# Side-chain edits at the interface of an antibody Fv and a toxin

The target is a protein named Toxin.

Target sequence: MDEFEFDEAKSQANLDKHGINFVAAQGLWKDPCLLEIRAKSEGEPRFLLIGKIGEKHWSAVVTYREACIRLISVRRSRKKEIELYES

Starting Fv, VH and VL: VH: QVQLVQSGAEVKKPGSSVKVSCKASGYNVYDYVISWVRQAPGQGLEYLGIILAEMGLDNYNEKFKGRVTITADKSTSTAYMELSSLRSEDTAVYYCARTGLDDSNGGKYKEVWGQGTMVTVSS VL: DVVMTQSPLSLPVTLGQPASISCRSSQSFVGSDGEILLYWFQQRPGQSPRRLIYKVSNRFSGVPDRFSGSGSGTDFTLKISRVEAEDVGVYYCMQRNGNERTFGQGTKLEIK

Co-folded model of the target and the binder:
């Protein structure tokens, strides 16, 4: 069972900008085909997750902190990210 | 005409490294999803990794993580697969391919495969 | 790790007759929307592989309609309704589950 953490204000901002909050975005972890890629980052490692919620593809940026998944941002997947996910 | 041309056959000793190139004409590999698979003699296919260099995204088969590096050079339109710490069981034909899928376009995205590169690892 | 098991490993078929190739996974990888990232590949003698089917049943562009895929859960089938001489080769299923992509061991189709 995954444990999530996030900044509530950032979750609301993500909903306003991208049409999904970080509670709803947790549905990505129900996708058994969820693709995880280590993103280039300085300091704390970040990961790009590409997956589906229903018929829509979403791309999430996360970090891992001990026992928790920290959601940073979530947006609709770009065309090339979808192509990668479905390859 | 859209093609992927791979570098020539290689004979390597155990413990060394090999770097296979995969050059596109008609498009730049940097902008497309490029997959790498291999096939040992008389055996089936085995996945190595995938890259979308434009977005800085790559993903490797866990079996090869730490030994395989996949890159692409925009200026030469060439993708590379480097496999280190070679063993005899790494003897195989190595293929690159443009394997992106656009389901919204009915799977019409053009698939292109390289001709394969034989890598032989022997003492 | 997901293991993909194909049967038969060798499939001699009379020209013009149907052929059926089975692929079974060791565990389910059904997505939240019921989608399954299960692919079929063809490799003709002396050639590079090519993809035939994506997401269980969808043909890639340029793949003849005599090829069809089906299945659910852990059991999948590739069918050729009328085998032609050009269909000789080895057929592989491949699954994608998370970061994992695994091929079956292959089924060699021959004209008898």
């Amino acid at each position: 069972m995954d444990e999530f953490e996030f900044d509530e204000a950032k979750s609301q901002a993500n909903l306003d900008k991208h049409g999904i909050n970080f509670v709803a975005a947790q549905g990505l972890w129900k996708d058994p085909c969820l693709l995880e890629i280590r993103a280039k980052s300085e300091g704390e490692p970040r990961f790009l997750l590409i997956g589906k919620i229903g018929e829509k593809h979403w791309s999430a940026v996360v970090t891992y902190r001990e026992a928790c998944i920290r959601l940073i941002s979530v947006r609709r997947s770009r065309k090339k990210e979808i192509e990668l996910y479905e390859s | 005409q859209v093609q992927l041309v791979q570098s020539g056959a290689e004979v390597k000793k155990p413990g060394s490294s090999v770097k296979v190139s995969c050059k596109a004409s008609g498009y730049n590999v940097y902008d497309y999803v490029i997959s790498w698979v291999r096939q040992a003699p008389g055996q089936g296919l085995e996945y190595l990794g995938i890259i979308l260099a434009e977005m800085g995204l790559d993903n490797y088969n866990e079996k090869f993580k730490g030994r395989v590096t996949i890159t692409a050079d925009k200026s030469t339109s060439t993708a590379y697969m480097e496999l280190s710490s070679l063993r005899s069981e790494d003897t195989a034909v190595y293929y690159c391919a443009r394997t992106g899928l656009d389901d919204s376009n009915g799977g019409k995205y053009k698939e292109v495969w390289g001709q394969g590169t034989m890598v032989t690892v022997s003492s | 790790d997901v293991v993909m098991t194909q049967s038969p490993l060798s499939l001699p078929v009379t020209l013009g007759q149907p052929a059926s190739i089975s692929c079974r996974s060791s565990q389910s990888f059904v997505g939240s929307d019921g989608e399954i990232l299960l692919y079929w590949f063809q490799q003709r003698p002396g050639q590079s592989p090519r993809r035939l089917i994506y997401k269980v049943s969808n043909r890639f562009s340029g793949v003849p309609d005599r090829f069809s895929g089906s299945g659910s859960g852990t059991d999948f089938t590739l069918k050729i309704s009328r085998v032609e001489a050009e269909d000789v080769g080895v057929y592989y299923c491949m699954q994608r589950n998370g970061n994992e992509r695994t091929f079956g061991q292959g089924t060699k189709l021959e004209i008898k």

All structures and outcomes here are computed, so each change in binding is a prediction rather than a measurement.

## The first and third loops of VL

The first mutant carries VL G31T in CDR-L1 (numbering is sequential along each chain), and it ranks higher than the starting design. The glycine only grazes target P32, whereas the threonine rests against target K52. Next door, VL S32 gains a hydrogen bond to the backbone of that lysine. A small branched side chain plausibly both supplies contact surface and steadies the loop. The edit is kept, and this mutant becomes the running best.

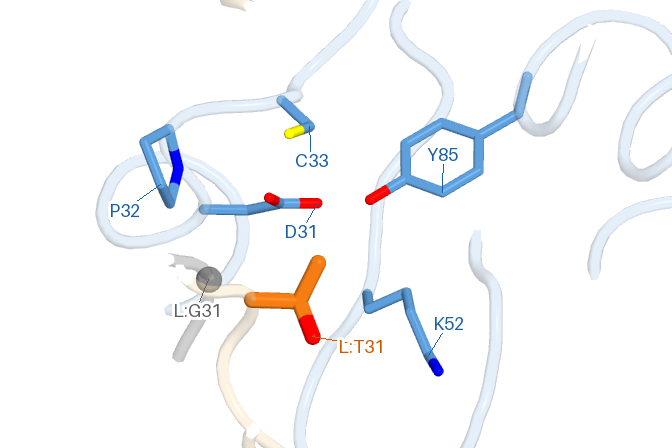
VL G31T, with the old side chain in gray, the new one in orange, and target residues including P32, C33 and K52 in blue. Throughout, dashed lines are the polar contacts of just the one model drawn; the description keeps to bonds found in a majority of the models.

VL D33H, further along the same loop, is predicted to bind far worse than the running best. The aspartate forms a salt bridge with target K52 and lies against target G54 and E55. Histidine stays against G54 and hydrogen-bonds to its backbone, but the salt bridge disappears, as does the contact of VL T31 with the lysine. The new bond seems a poor substitute for a negative charge beside target K52, and the aspartate is retained.

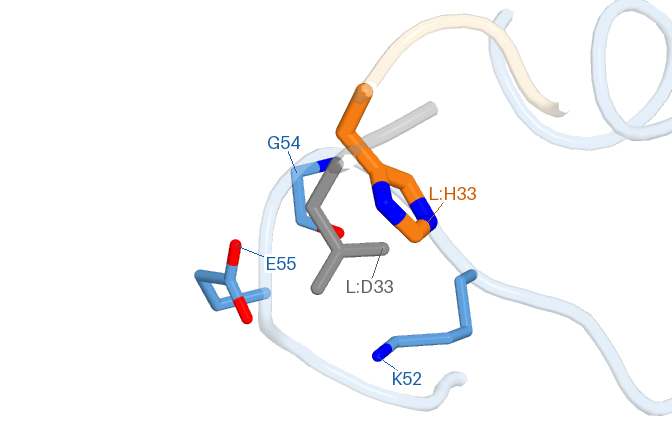
VL D33H beside target K52, G54 and E55.

The predicted effect of VL L37F is strongly negative. At the end of CDR-L1, the leucine sits against target C33 and Y85. Phenylalanine keeps both partners and reaches target E86, but other contacts give way: VL T31 with target K52, VL K55 with target E86, and VL R101 with target S87. The ring is probably too bulky to fit without displacing its neighbours, and the edit is dropped.

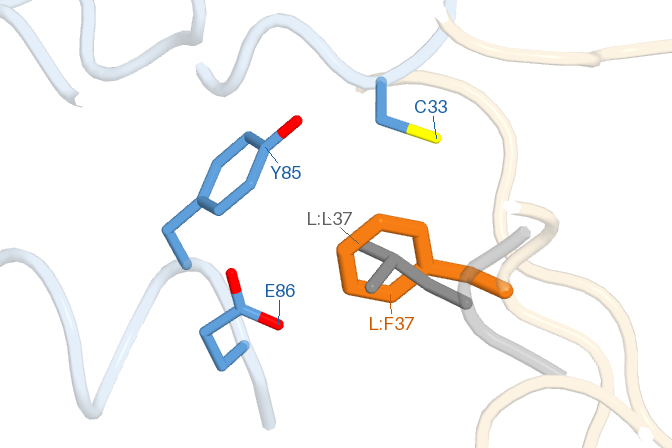
VL L37F with target C33, Y85 and E86.

In CDR-L3, the VL N99S mutant ranks about level with the running best and is not carried forward. Asparagine hydrogen-bonds to the backbone of target E36 and also leans against that residue, while the shorter serine keeps only the bond. The extra surface of the amide therefore appears to add little.

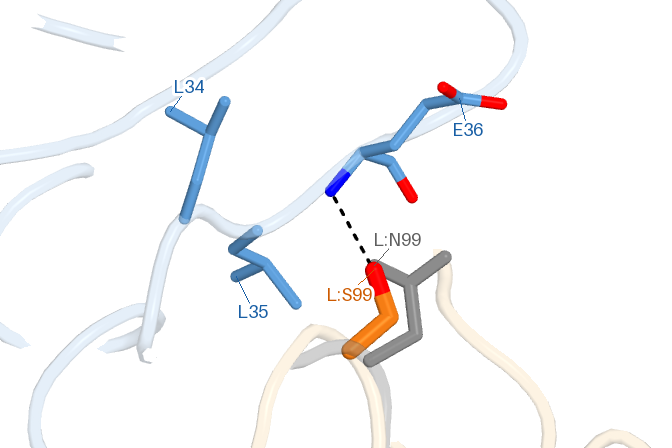
VL N99S next to target L34, L35 and E36.

## Positions facing target I37, P32 and K80

VH D58Y, in CDR-H2, has an essentially neutral predicted effect. The aspartate makes only glancing contact with target I37, and the larger tyrosine extends to target R38 on the same strand. Aromatic rings often lie favourably against arginine, but this contact brings no evident advantage, and the running best stands.

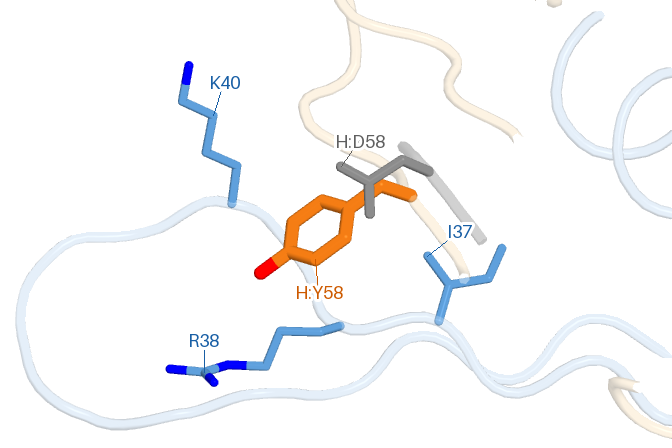
VH D58Y near target I37, R38 and K40.

The VL V30A mutant is predicted to bind about as well as the running best. Valine and alanine alike merely brush target P32 from CDR-L1, so trimming the side chain removes almost nothing from the interface. Valine stays.

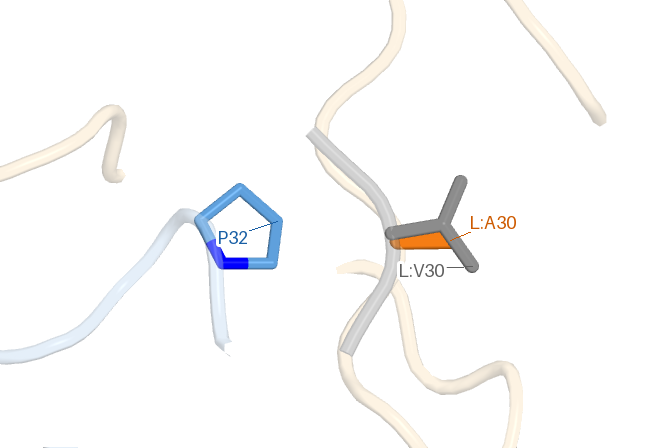
VL V30A alongside target P32.

With VH D31P, in CDR-H1, the ranking hardly moves. This position hydrogen-bonds to target K80 through its backbone, and proline preserves the bond, which suggests that the acidic side chain is dispensable. VH M55 also comes to rest against that lysine, without apparent benefit. The edit is not adopted.

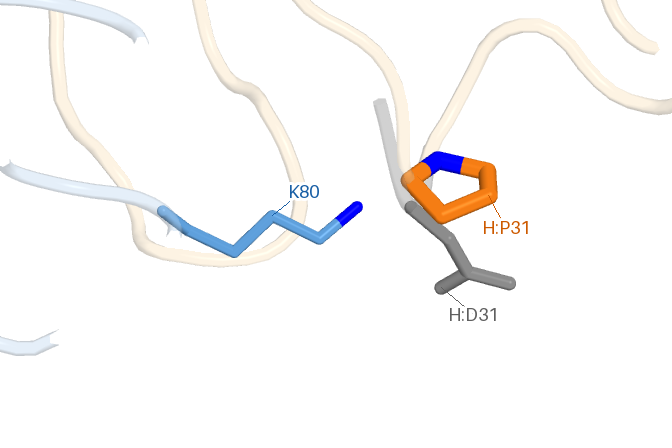
VH D31P facing target K80.

## VL and the target loops around C33 and G54

The VL R96W mutant, edited in CDR-L3, is far inferior by the score. Arginine hydrogen-bonds to the backbones of target C33 and Y85, linking a loop to the C-terminal helix. Tryptophan lies against both residues and target L35 but makes neither bond, and VL R101 loses its packing against target S87. The site appears to need the multiple hydrogen-bond donors of a guanidinium group more than a broad aromatic surface. Arginine remains in place.

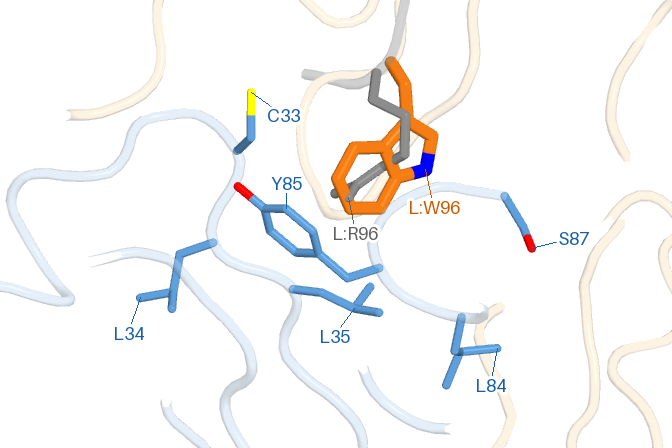
VL R96W among target C33, L35, Y85 and S87.

VL G98R, in the same loop, has a positive predicted effect. Glycine contributes a backbone-to-backbone hydrogen bond with target P32. Arginine preserves it and adds packing against target L34, while VL T31 gains contact with target C33. No new salt bridge appears, so the benefit more likely comes from the long side chain covering the leucine than from its charge. This mutant, carrying VL G31T and VL G98R, becomes the running best.

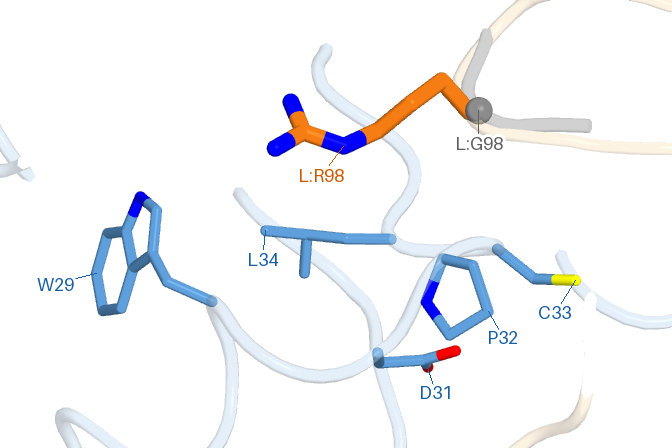
VL G98R with target D31, P32, C33 and L34.

Against this new running best, VL F29Y ranks about the same and is set aside. Either aromatic ring in this CDR-L1 position lies against target P32, a common pairing for proline, and the added hydroxyl finds no partner on the target.

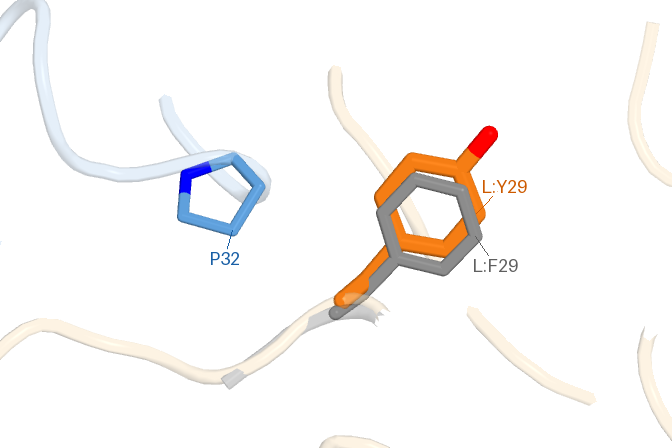
VL F29Y beside target P32.

VL D33H, now made in the presence of VL R98, ranks lower than the running best. Histidine maintains the packing against target G54 and E55 and hydrogen-bonds to the latter, yet the salt bridge to target K52 is again lost. As before, VL K55 ends up close to that lysine, bringing like charges together. The same pattern in both backgrounds supports the inference that the aspartate helps to balance nearby positive charge, and it is kept.

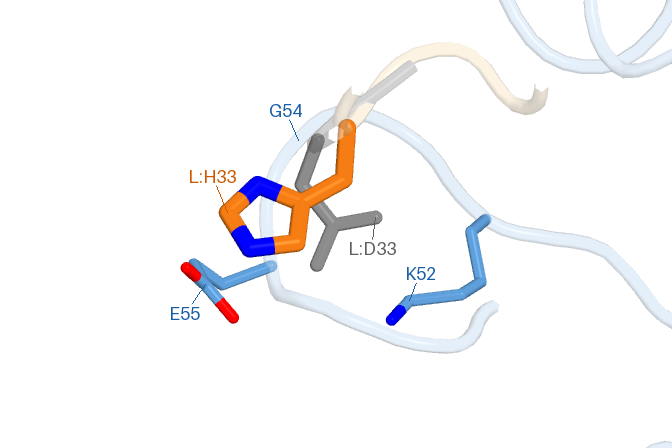
VL D33H with target K52, G54 and E55.

## VH and the C-terminal helix of the target

VH V33M, in CDR-H1, leaves predicted binding essentially unchanged. Methionine covers the same helix residues as valine, target E83 and L84. Elsewhere, VH M55 gains contact with target K80, and VH T99 loses its backbone hydrogen bond to target S87. The longer side chain seems to fit without offering a net gain, so valine is retained.

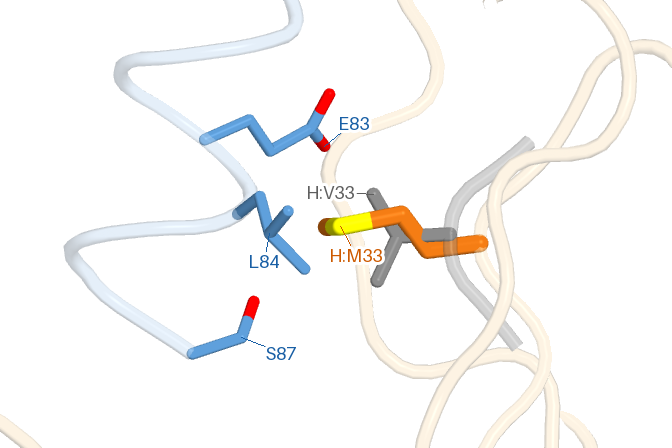
VH V33M near target E83, L84 and S87.

The VH G100V mutant, edited in CDR-H3, is superior by the score. Its own contacts do not explain this, since glycine only skims target E83 and S87, and valine only skims E83. The changes lie around it: the backbone of VH L101 gains hydrogen bonds to target K79 and E83, and VH Y109 gains one to target E86, although VH T99 loses its bond to target S87. Valine permits fewer backbone conformations than glycine and may hold the loop in a shape that suits the helix. The edit joins the two VL edits in the running best.

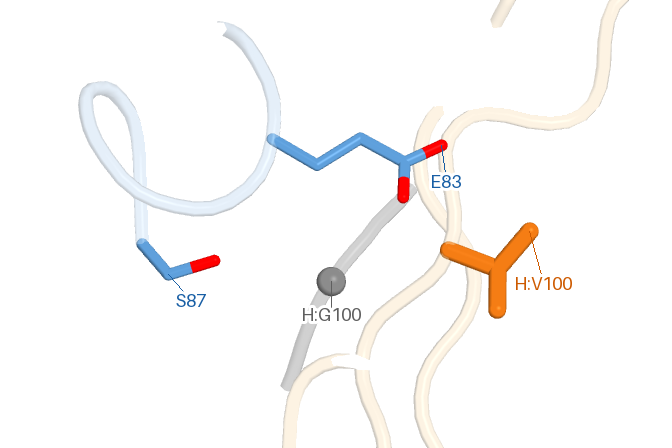
VH G100V next to target E83 and S87.

VH V33I ranks neither appreciably higher nor lower. Isoleucine meets target E83 and L84 just as valine does. VH L101 loses its backbone hydrogen bonds to the helix and VL R96 its packing against target Y85, while VL Y39 gains contact with target S87. That these losses carry no clear penalty cautions against crediting the VH L101 bonds alone for the effect of VH G100V. The running best is unchanged.

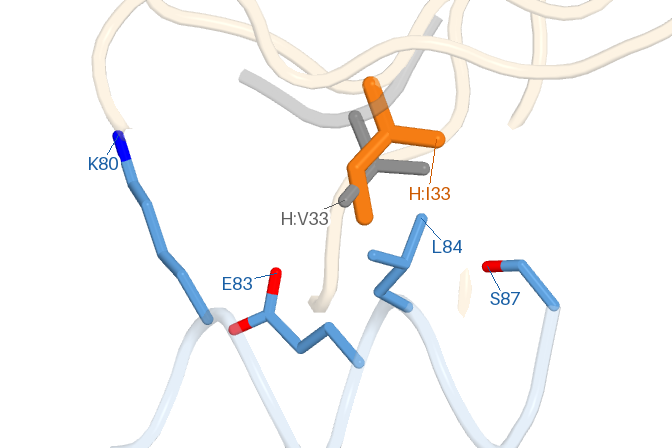
VH V33I with target K80, E83, L84 and S87.

For VH V100I, the predicted effect is negligible, and valine stays. Isoleucine likewise scarcely reaches target E83. Both residues branch at the β-carbon, so their equivalence fits a role in shaping CDR-H3, to which an extra carbon would add little.

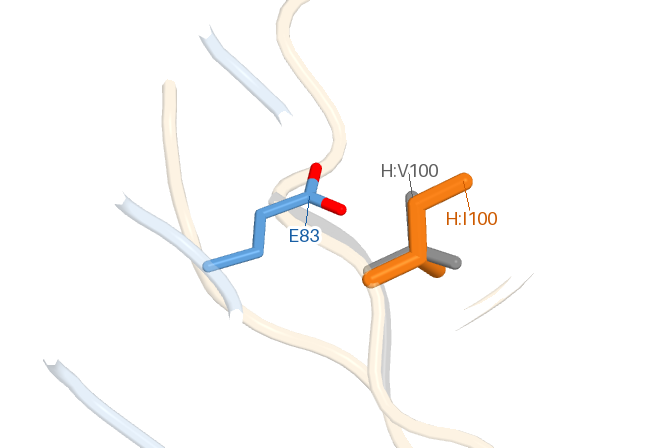
VH V100I beside target E83.

The VH D31S mutant is on a par with the running best by the score and is not taken further. Serine keeps the backbone hydrogen bond to target K80. Since aspartate, proline and serine behave alike, the main chain is probably what matters at this position.

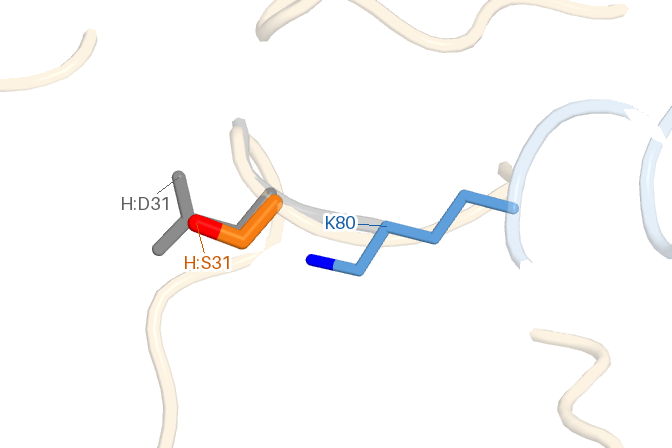
VH D31S alongside target K80.

## CDR-H2 and CDR-L1 beside target I37 and P32

VH D58F is predicted to bind about as well as the running best. The aspartate grazes target I37, and phenylalanine makes similarly faint contact with target I37 and R38. As with tyrosine, exchanging the charge for a ring achieves little, presumably because the position is peripheral. The edit is left out.

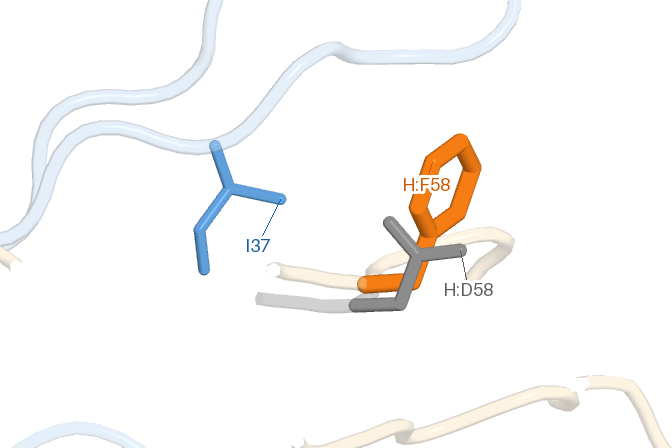
VH D58F near target I37.

VL F29Y, repeated with VH V100 present, again ranks about level. Ring contact with target P32 persists, and the hydroxyl adds no bond across the interface. Phenylalanine is retained.

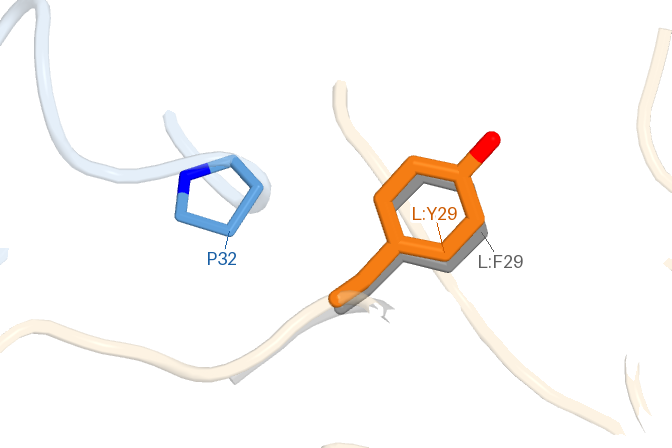
VL F29Y facing target P32.

## The interface as a whole

The best design overall combines VL G31T, VL G98R and VH G100V, each of which replaces a loop glycine. It ranks far higher than the starting design, and its interface is predicted with confidence.

Final Fv: VH: QVQLVQSGAEVKKPGSSVKVSCKASGYNVYDYVISWVRQAPGQGLEYLGIILAEMGLDNYNEKFKGRVTITADKSTSTAYMELSSLRSEDTAVYYCARTVLDDSNGGKYKEVWGQGTMVTVSS VL: DVVMTQSPLSLPVTLGQPASISCRSSQSFVTSDGEILLYWFQQRPGQSPRRLIYKVSNRFSGVPDRFSGSGSGTDFTLKISRVEAEDVGVYYCMQRNRNERTFGQGTKLEIK

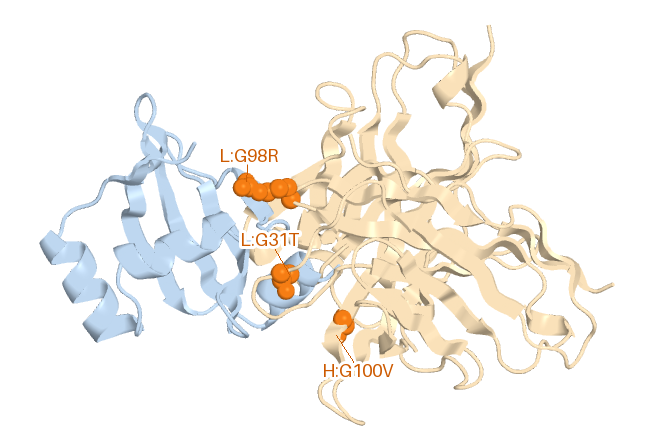
The final complex, with the target in pale blue, the binder in pale orange, and the side chains from VL G31T, VL G98R and VH G100V as orange spheres.

On the VL side, the predictions favour an acidic residue at VL 33 to pair with target K52, a compact aliphatic residue at VL 37 against target C33 and Y85, and arginine at VL 96 to bond with the backbones of those same two residues. They also favour threonine at VL 31, against target C33 and K52, and a long side chain such as arginine at VL 98, over target P32 and L34.

On the VH side, the predictions favour a β-branched residue at VH 100, apparently for loop shape, and accept valine, isoleucine or methionine at VH 33 against target E83 and L84. VH I50 and VH L57 add hydrophobic contact with target L84, although their importance is untested. The substitutions tried at VH 31, VH 58, VL 29, VL 30 and VL 99 make little difference.

The edits to avoid are histidine at VL 33, phenylalanine at VL 37 and tryptophan at VL 96. Each ring gains a contact at the expense of a salt bridge, neighbouring packing or backbone hydrogen bonds. Against this target, the predictions favour adding side-chain bulk only where the charge pairing at target K52 and the close fit around target C33 and Y85 stay intact.